The target was the beta-barrel protein YwiB from Clostridia.

Target sequence: MGKKAIINVKSSISGDEEDLIEVVTPGKFYKTEEGFKVEYDETKISGMEDTHTIMIIREKSFDLIRIGSTETTMEFKKNHESISLYKTPYGVMEICINTKKLEINMTDDGGTISTFYNLHIEGQQPLKTKLIVDIKAD

Starting nanobody (VHH), numbered sequentially along the chain: QVQLVESGGGLVQAGGSLRLSCAASGSSRSLLHMGWYRQAPGKQRDFLAVILVNGNTNYADSVKGRFTISRDNAKNTAYLQMNSLKVEDTAVYYCAAKSILGPGYEYWGQGTQVTVSS

Here is the predicted structure of the unmutated complex.
Amino acid sequence: MGKKAIINVKSSISGDEEDLIEVVTPGKFYKTEEGFKVEYDETKISGMEDTHTIMIIREKSFDLIRIGSTETTMEFKKNHESISLYKTPYGVMEICINTKKLEINMTDDGGTISTFYNLHIEGQQPLKTKLIVDIKAD
Amino acid sequence: QVQLVESGGGLVQAGGSLRLSCAASGSSRSLLHMGWYRQAPGKQRDFLAVILVNGNTNYADSVKGRFTISRDNAKNTAYLQMNSLKVEDTAVYYCAAKSILGPGYEYWGQGTQVTVSS
């Protein structure tokens, strides 16, 4: 049975703190067999209206899954490289996530995920990116 | 944070060509996708074309073969080359963009008028 939660998602390019993007949204928080799950609907503020986001949180790994008008799976595990597709109504791009640092601190009341990773998109220079998720469950 | 400015609109005779530009400012990173829409008087805003940061494109059927979208990622600028223009292409043309995979925003320009005379 899921608890109500407040989900705070912050993302920036590492070393460019003036481009920090922060979204705070209501969602649901669940304890699972291997850890935790969080889910929420994206909004216009996030640029992904009509998209549902699911976060699967384990002891040493974290998946961010989007379903709907934007579909993607971002897999984070320290010292791993994952390749997946970013799908939109307008086309598909291959993305590659190379996780450099991952800290997961979770309790039954929520917690924090922090990760630094390199994001590679076809035809672009790699981006050093930071993602911080703060979860406060009832 | 991202501001989009369209240019290149104006008056052109049917059968002619125009090239629209959309320059993005306020971010040091490449935009995930950039696109063009238009709105004629009394009509809904219509999708025309989109180009993803990797160069992949998609077009509305009504403009395939006549319009070409391109981008310069170093300048964060998208272009719409419009050939074989028709009177029914008369509209305000809008640029739109999305900035990142994570939390981010759709951005819209203020629009540029294109008028095609017979």
């Amino acid at each position: 049975m899921g608890k109500k939660a407040i989900i705070n998602v912050k993302s920036s390019i590492s070393g460019d703190e003036e481009d920090l993007i922060e979204v705070v949204t209501p969602g649901k928080f669940y304890k699972t067999e291997e850890g935790f799950k969080v889910e929420y609907d994206e909004t216009k503020i996030s640029g992904m209206e009509d998209t549902h986001t699911i976060m699967i949180i384990r002891e040493k790994s974290f998946d961010l899954i989007r379903i709907g008008s934007t579909e993607t799976t971002m897999e984070f595990k320290k010292n791993h490289e994952s390749i997946s597709l970013y799908k939109t109504p307008y086309g598909v791009m291959e993305i590659c996530i190379n996780t450099k640092k991952l800290e997961i601190n979770m309790t039954d009341d929520g917690g924090t995920i922090s990760t630094f990773y390199n994001l590679h998109i076809e035809g672009q220079q790699p981006l050093k990116t930071k993602l911080i998720v703060d979860i406060k469950a009832d | 944070q991202v501001q989009l400015v369209e240019s290149g609109g104006g008056l052109v005779q049917a059968g002619g060509s125009l090239r629209l530009s959309c320059a993005a400012s306020g971010s040091s990173r490449s935009l995930l996708h950039m696109g063009w829409y238009r709105q004629a008087p009394g009509k809904q805003r219509d999708f025309l074309a989109v180009i993803l940061v990797n160069g992949n494109t998609n077009y509305a059927d009504s403009v395939k073969g006549r319009f070409t979208i391109s981008r310069d990622n170093a300048k964060n600028t998208a272009y719409l080359q419009m050939n074989s223009l028709k009177v029914e292409d008369t509209a305000v043309y809008y640029c739109a963009a999305k900035s990142i995979l994570g939390p981010g925003y759709e951005y819209w320009g203020q629009g540029t008028q294109v008028t095609v005379s017979s």

The structures and binding effects described here, however plausible, were all computed predictions and were not measured.

## Candidate 1: G104S

With G104S, the binder's affinity was predicted to hold steady, and the starting design remained the reference, the best design so far. In CDR3, Gly104 had made backbone hydrogen bonds with target Ser46 and Gly47. Serine gave these up and rested against target Glu42. The binder's Lys98 also lost its bond to target Gly47, while its Gly102 backbone gained one to target Arg66. The gains and losses apparently cancelled.

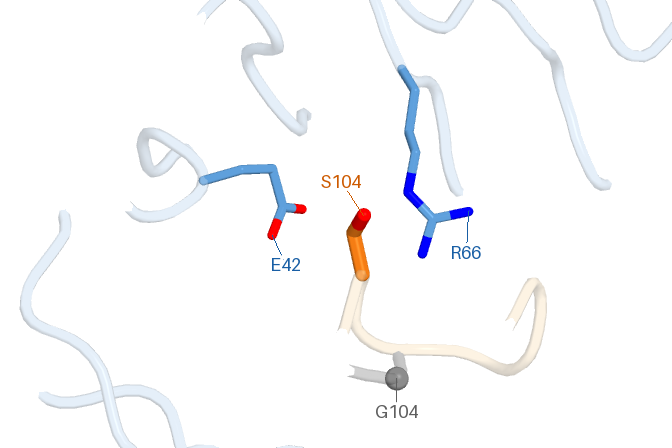
G104S near target Glu42 and Arg66, with the old binder laid onto the new pose, the old residue in gray, the new in orange and target residues in blue. Throughout, dashed lines are the polar contacts of just the one model drawn; the text follows the consensus of the predictions, so the two can differ.

## Candidate 2: S28P/N54M/L101V

S28P/N54M/L101V on the binder: predicted binding went down against the reference. Previously, Asn54 in CDR2 had lain against target Met93. Ser28 in CDR1 had only grazed target Asp16 and Asp19, and Leu101 in CDR3 had been just within reach of target Met48, Tyr86 and Leu119. The mutant could not be placed reliably on the target, so there were no new contacts to interpret, and the three effects could not be separated here.

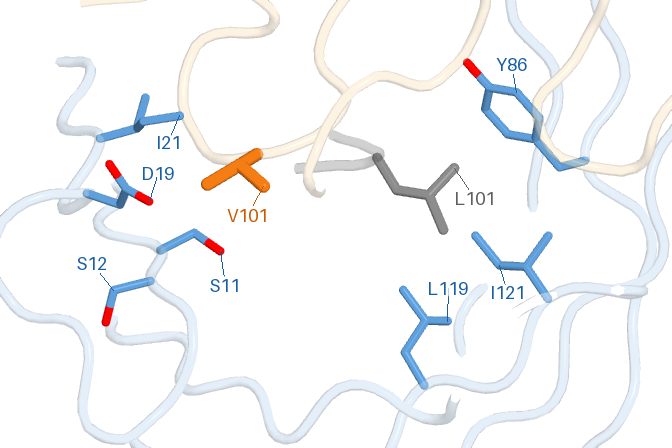
L101V, laid onto the earlier pose, with target residues including Ile21, Tyr86, Leu119 and Ile121.

## Candidate 3: R29M/N54K/P103L

When R29M/N54K/P103L went in, the reference was predicted to remain the better binder. Pro103 in CDR3 had sat on a largely nonpolar patch of target Val9, Ser11, Ile21 and Val23. The binder's Asn54 had touched target Met93, and its Arg29, in CDR1, had brushed target Ile13. Again no dependable pose emerged. Removing proline might have loosened the loop, but any of the mutations could have been responsible.

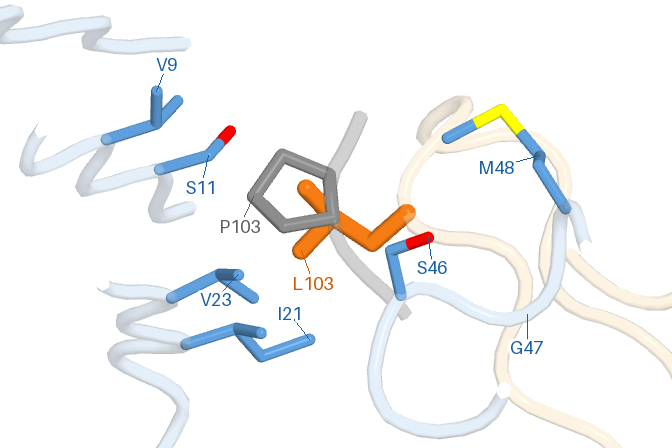
P103L, laid onto the earlier pose, near target Val9, Ser11, Ile21 and Val23.

## Candidate 4: N54M

Here N54M alone lowered predicted binding. It replaced the short polar side chain beside target Met93 with a longer, nonpolar one, and the modelled complex was too uncertain to show why this hurt. The mutation may therefore have contributed to the loss in candidate 2. Together with the lysine in candidate 3, it suggested that long, flexible side chains suited this CDR2 position poorly.

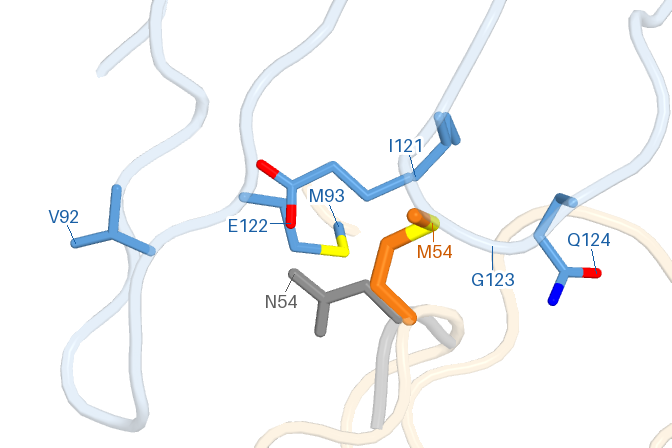
N54M, laid onto the earlier pose, near target Val92, Met93 and Ile121 through Gln124.

## Candidate 5: L101F

With the binder carrying L101F, affinity was predicted to rise, and this candidate became the reference. Leu101 had made only glancing contacts, whereas Phe101 settled against Ile13 on a target strand. The larger, flat ring probably reached nonpolar surface that leucine had left uncovered. Nearby backbone hydrogen bonds were exchanged: the binder's Gly102 gained one to target Arg66 and its Glu106 one to target Ile45, while its Gly104 let go of target Ser46 and Gly47.

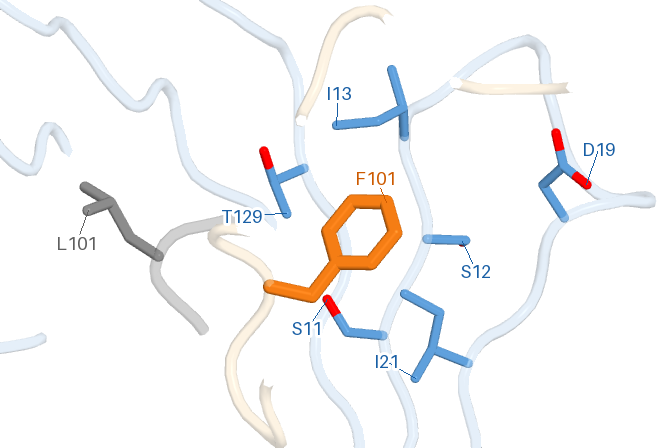
L101F near target Ser11, Ile13, Ile21 and Thr129, with the old binder laid onto the new pose.

## Candidate 6: R29Y

R29Y on the binder: computed binding fell relative to the reference. In that reference, Arg29 formed a salt bridge with target Asp16. Tyrosine, lacking a positive charge, could not replace that pairing and found no lasting partner, which probably explained the decline. The binder also lost packing between its Ser27 and target Asp19, and between its Val53 and target Gln124.

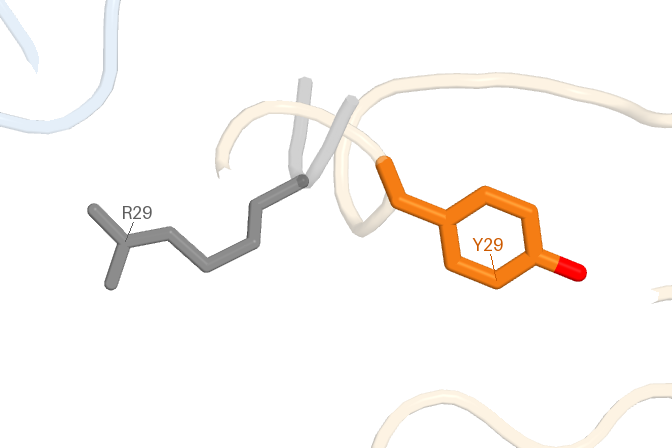
R29Y, with the old binder laid onto the new pose and no target residue near enough to be drawn.

## Candidate 7: L32T

Once L32T went in, the reference was outperformed in the prediction, and the mutation was carried forward with L101F. Leu32 in CDR1 had contacted target Tyr86 and Met93, and the smaller threonine kept only Met93. The gains appeared along the loop, where the binder's Arg29 hydrogen-bonded to the side chain and backbone of target Ser11 and formed a salt bridge with target Asp19. Less bulk at position 32 may have let CDR1 settle where those polar contacts were possible.

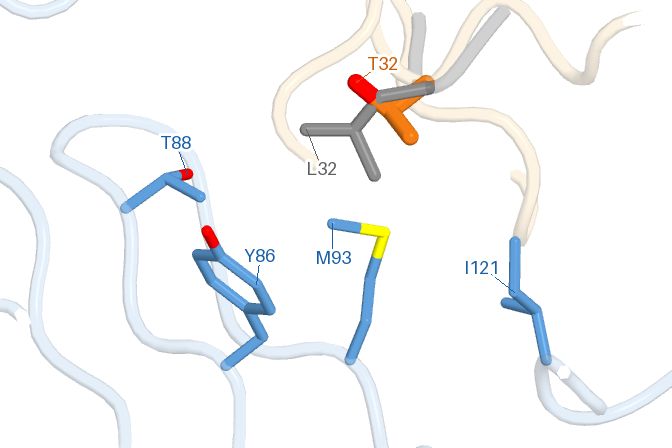
L32T beside target Tyr86, Thr88, Met93 and Ile121.

## Candidate 8: G104N

Here G104N lowered predicted binding sharply. Like the glycine before it, Asn104 only skimmed target Ile45 and Ser46, and its amide gained no hydrogen bond to the target. The binder's Arg29 lost its links to target Ser11 and Asp19, which new packing elsewhere, including binder Ser30 on target Ile13, apparently could not offset. The faint contacts at position 104 did not themselves explain so large a drop.

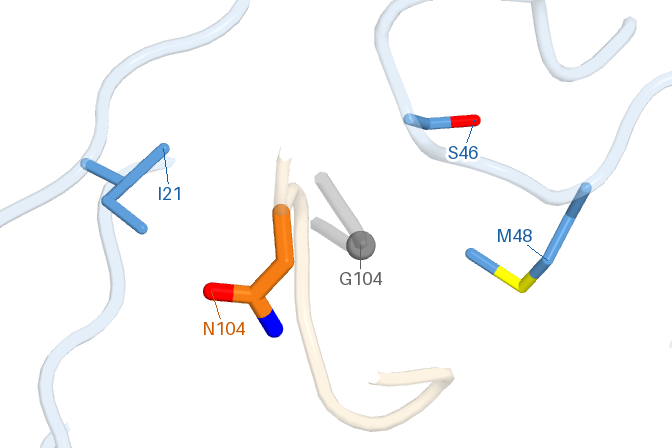
G104N near target Ile21, Ser46 and Met48.

## Candidate 9: S28T/S30L/Y105P

With S28T/S30L/Y105P, the binder's affinity was expected to fall steeply. Tyr105 in CDR3 had covered target Ile21 and Ile45, but proline scarcely reached target Lys44 and Ile45. In CDR1, Thr28 stayed peripheral and Leu30 gained contact with target Leu127. The pose moved, and binder Arg29 lost its hydrogen bonds to target Ser11. Removing a broad side chain while constraining the backbone with proline was a plausible cause, although Y105P was never tried alone.

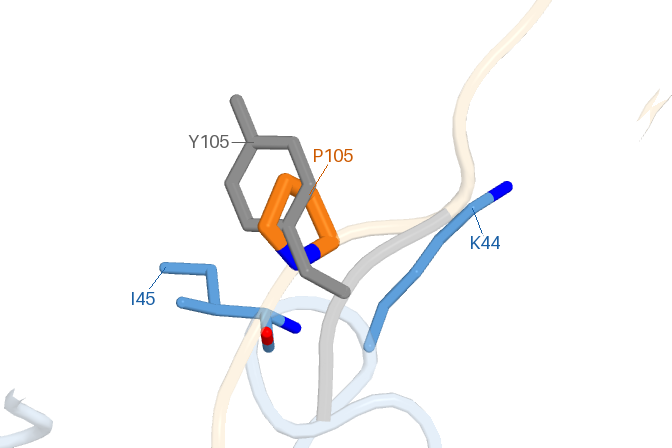
Y105P near target Lys44 and Ile45, with the old binder laid onto the new pose.

## Candidate 10: V50M/N58F/Y105L

V50M/N58F/Y105L on the binder: predicted binding stayed flat, and the reference was kept. Met50 and Phe58 in CDR2 leaned on target Tyr90 as their predecessors had, and Leu105 took over the tyrosine's contacts with target Ile21 and Ile45. The binder's Arg29 lost its bonds to target Ser11 and Asp19, while its Asn56 gained one to the backbone of target Val92. As a set, these replacements seemed tolerated because they preserved the packing.

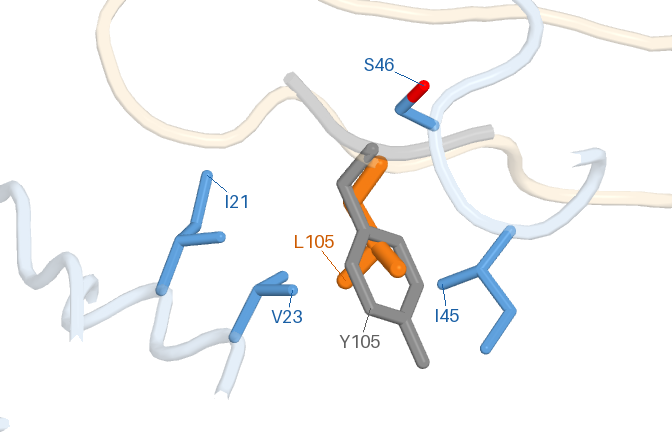
Y105L among target Ile21, Val23, Ile45 and Ser46.

## Candidate 11: V53I

When V53I went in, the reference was matched in predicted binding and stayed in place. In CDR2, isoleucine reproduced valine's packing against target Ile121 and Gln124, along with the hydrogen bond from its backbone to Gln124. The extra carbon found no new partner and seemed to add nothing.

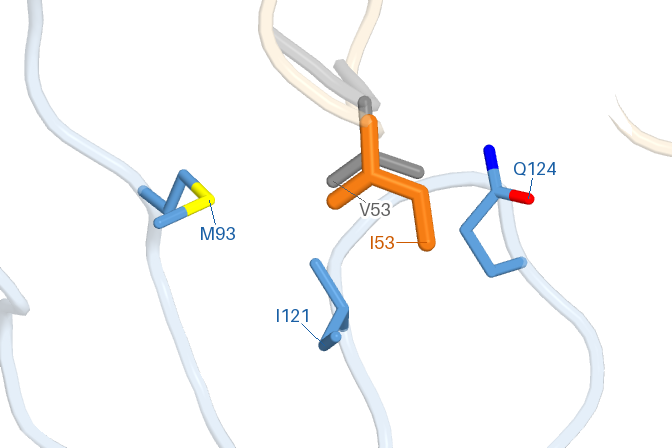
V53I beside target Met93, Ile121 and Gln124.

## Candidate 12: I100T

Here I100T kept computed binding steady and was not adopted. This CDR3 position retained its contact with target Met48 and the hydrogen bonds from its backbone to target Arg66 and Tyr86. Where isoleucine had pressed against Tyr86, the threonine hydroxyl hydrogen-bonded to it. Both residues are compact and branched near the backbone, and a polar contact apparently made up for a nonpolar one.

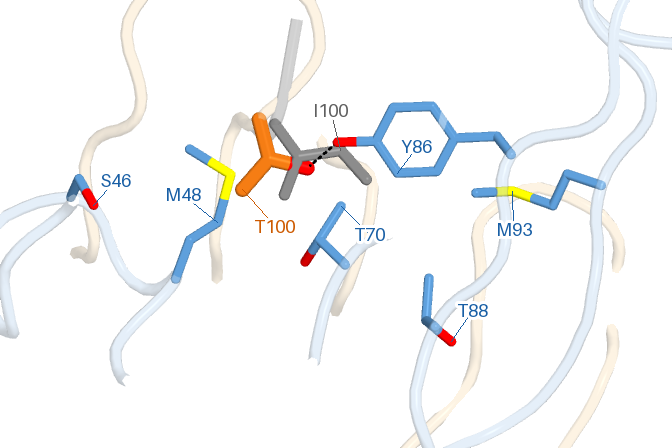
I100T near target Met48, Thr70, Tyr86 and Thr88.

## Candidate 13: N56T/G102D/E106D

With the binder carrying N56T/G102D/E106D, affinity was predicted to rise, and all three mutations entered the reference. Position 56 in CDR2 remained marginal. In CDR3, the Gly102 backbone bond to target Arg66 gave way to Asp102 lying against target Val23, close to the like charge of target Glu42. Glu106 had held target Ile45 and Gly47, whereas Asp106 merely grazed target Lys44.

These local changes did not explain the gain. The pose shifted, however: binder Gln1 paired backbones with target Leu20, binder Ser27 met target Ile21, and the binder's Arg29 backbone bonded to target Gln124 as its links to target Ser11 disappeared. The benefit may have come from this overall rearrangement, and no single mutation could be credited.

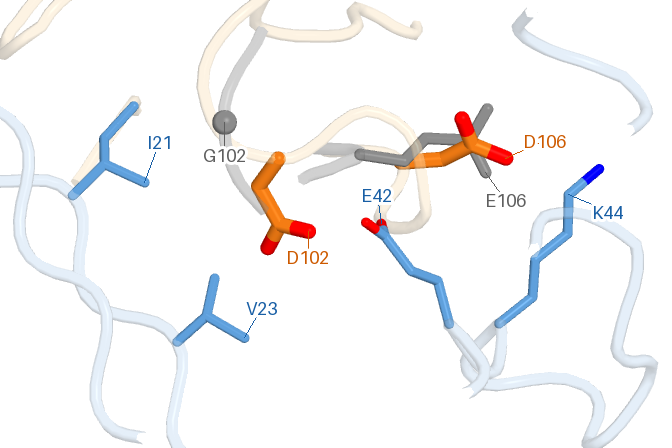
G102D and E106D near target Ile21, Val23, Glu42 and Lys44, with the old binder laid onto the new pose.

## Candidate 14: L52Y

L52Y on the binder: predicted binding dropped far below the reference. Tyr52 in CDR2 kept leucine's contacts with target Tyr90, Gly91 and Met93, and added hydrogen bonds to target Thr88 and the Gly91 backbone. However, binder His33 came off target Thr88 and Tyr90, and binder Arg29 lost its bond to target Gln124. The bulky ring may have crowded out His33, at a cost the added bonds did not repay.

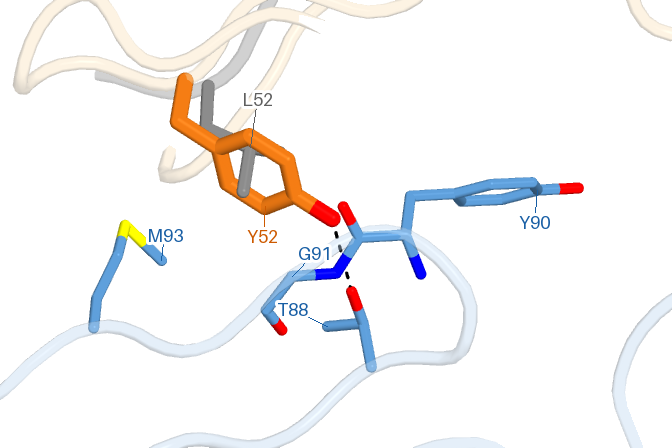
L52Y beside target Thr88, Tyr90, Gly91 and Met93.

## Candidate 15: V53S/D102R/G104N

Once V53S/D102R/G104N went in, the reference was predicted to be equalled, and it was retained. Ser53 stayed against target Gln124 and bonded to the backbone of target Glu122. Arg102 lay on target Ile21, with the like-charge pairing gone. Asn104 exchanged glycine's bond to target Glu42 for bonds to target Gly47, Glu49 and Ser69, finding the partners it had lacked in candidate 8. The pose also moved, breaking contacts from binder Gln1 to target Leu20 and from binder Ser27 to target Asp19 and Ile21, which may have offset the gains.

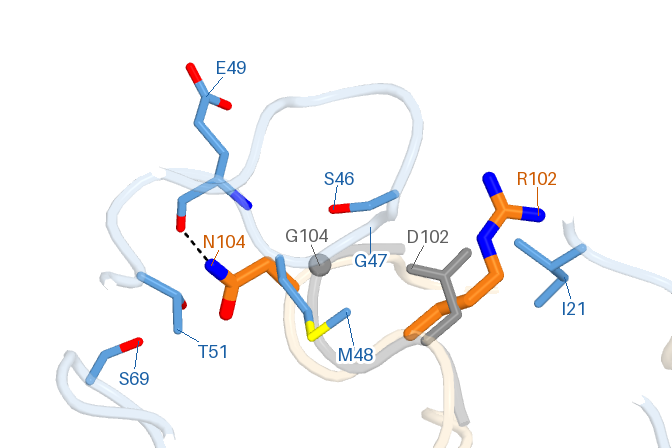
G104N and D102R near target Ile21, Gly47, Met48, Glu49 and Ser69, with the old binder laid onto the new pose.

## Candidate 16: G104S

Here G104S, tried on the newer reference, again left predicted binding level and was not kept. Gly104 had hydrogen-bonded to target Glu42 through its backbone, and serine both bonded to and rested against the same residue. The binder's Val53 gained contact with target Met93, while its His33 lost contact with target Thr88. A small side chain seemed to fit without net benefit.

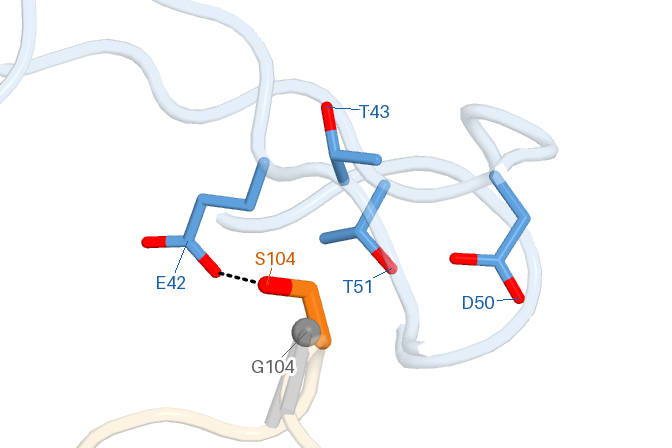
G104S near target Glu42, Thr43, Asp50 and Thr51.

## Candidate 17: I100Y

With I100Y, the binder's affinity was predicted to fall a long way. In the reference, Ile100 nestled among target Tyr86, Leu119 and Ile121. Tyrosine lay instead against target Met48, Tyr86 and Thr88 in a displaced pose. The binder's Gln1, Ser27 and Arg29 lost their respective contacts with target Leu20, Ile21 and Ile13. Since threonine had been tolerated here, albeit in an earlier pose, the ring's bulk seemed a likelier problem than its hydroxyl.

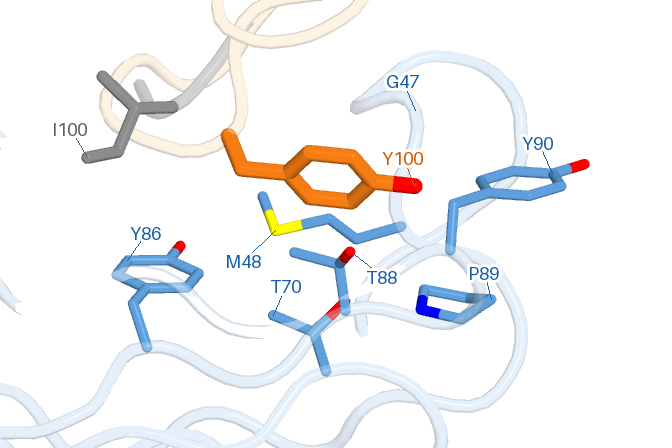
I100Y near target Met48, Tyr86, Thr88 and Tyr90, with the old binder laid onto the new pose.

## The resulting design and what the predictions favored

The best design overall was candidate 13, which carried L32T/N56T/L101F/G102D/E106D. It was predicted to bind far better than the start, and its interface was modelled with confidence.

Final sequence: QVQLVESGGGLVQAGGSLRLSCAASGSSRSLTHMGWYRQAPGKQRDFLAVILVNGTTNYADSVKGRFTISRDNAKNTAYLQMNSLKVEDTAVYYCAAKSIFDPGYDYWGQGTQVTVSS

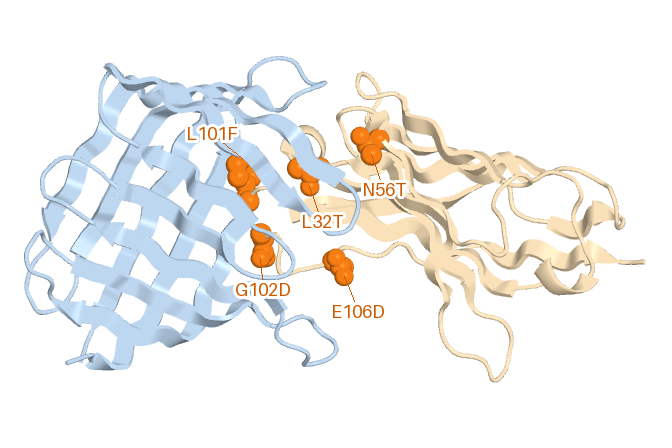
The whole final complex, with the target in pale blue, the binder in pale orange and the side chains changed by L32T/N56T/L101F/G102D/E106D as orange spheres.

The predictions favored a binder that covered the target's nonpolar strand surface with CDR3. That meant a compact, branched residue at position 100 against target Tyr86, Leu119 and Ile121, and phenylalanine at 101 across target Ser11, Ile13, Ile21, Leu119 and Thr129. The binder's Pro103 lay against target Glu42, Arg66 and Thr70, and glycine or serine was the safest choice at 104. Its Thr56, Asp102 and Asp106 were supported only as a group.

A second patch, around target Tyr90 and Met93, was held by the binder's Thr32, His33, Phe47, Val50, Leu52, Asn54 and Asn58. There the predictions preferred small threonine at 32, leucine at 52 and short, polar asparagine at 54. Valine or isoleucine served at 53, beside target Gln124. Arginine was favored at binder position 29, although its partners changed with the pose.

The predictions argued against tyrosine at binder positions 29, 52 and 100, methionine at 54, and asparagine introduced alone at 104. Less certainly, because they came only in combinations, they also disfavored lysine at 54, leucine at 103 and proline at 105. Added bulk was favored where a side chain had barely reached the nonpolar surface, as at 101, but was neutral or costly where the binder already fitted.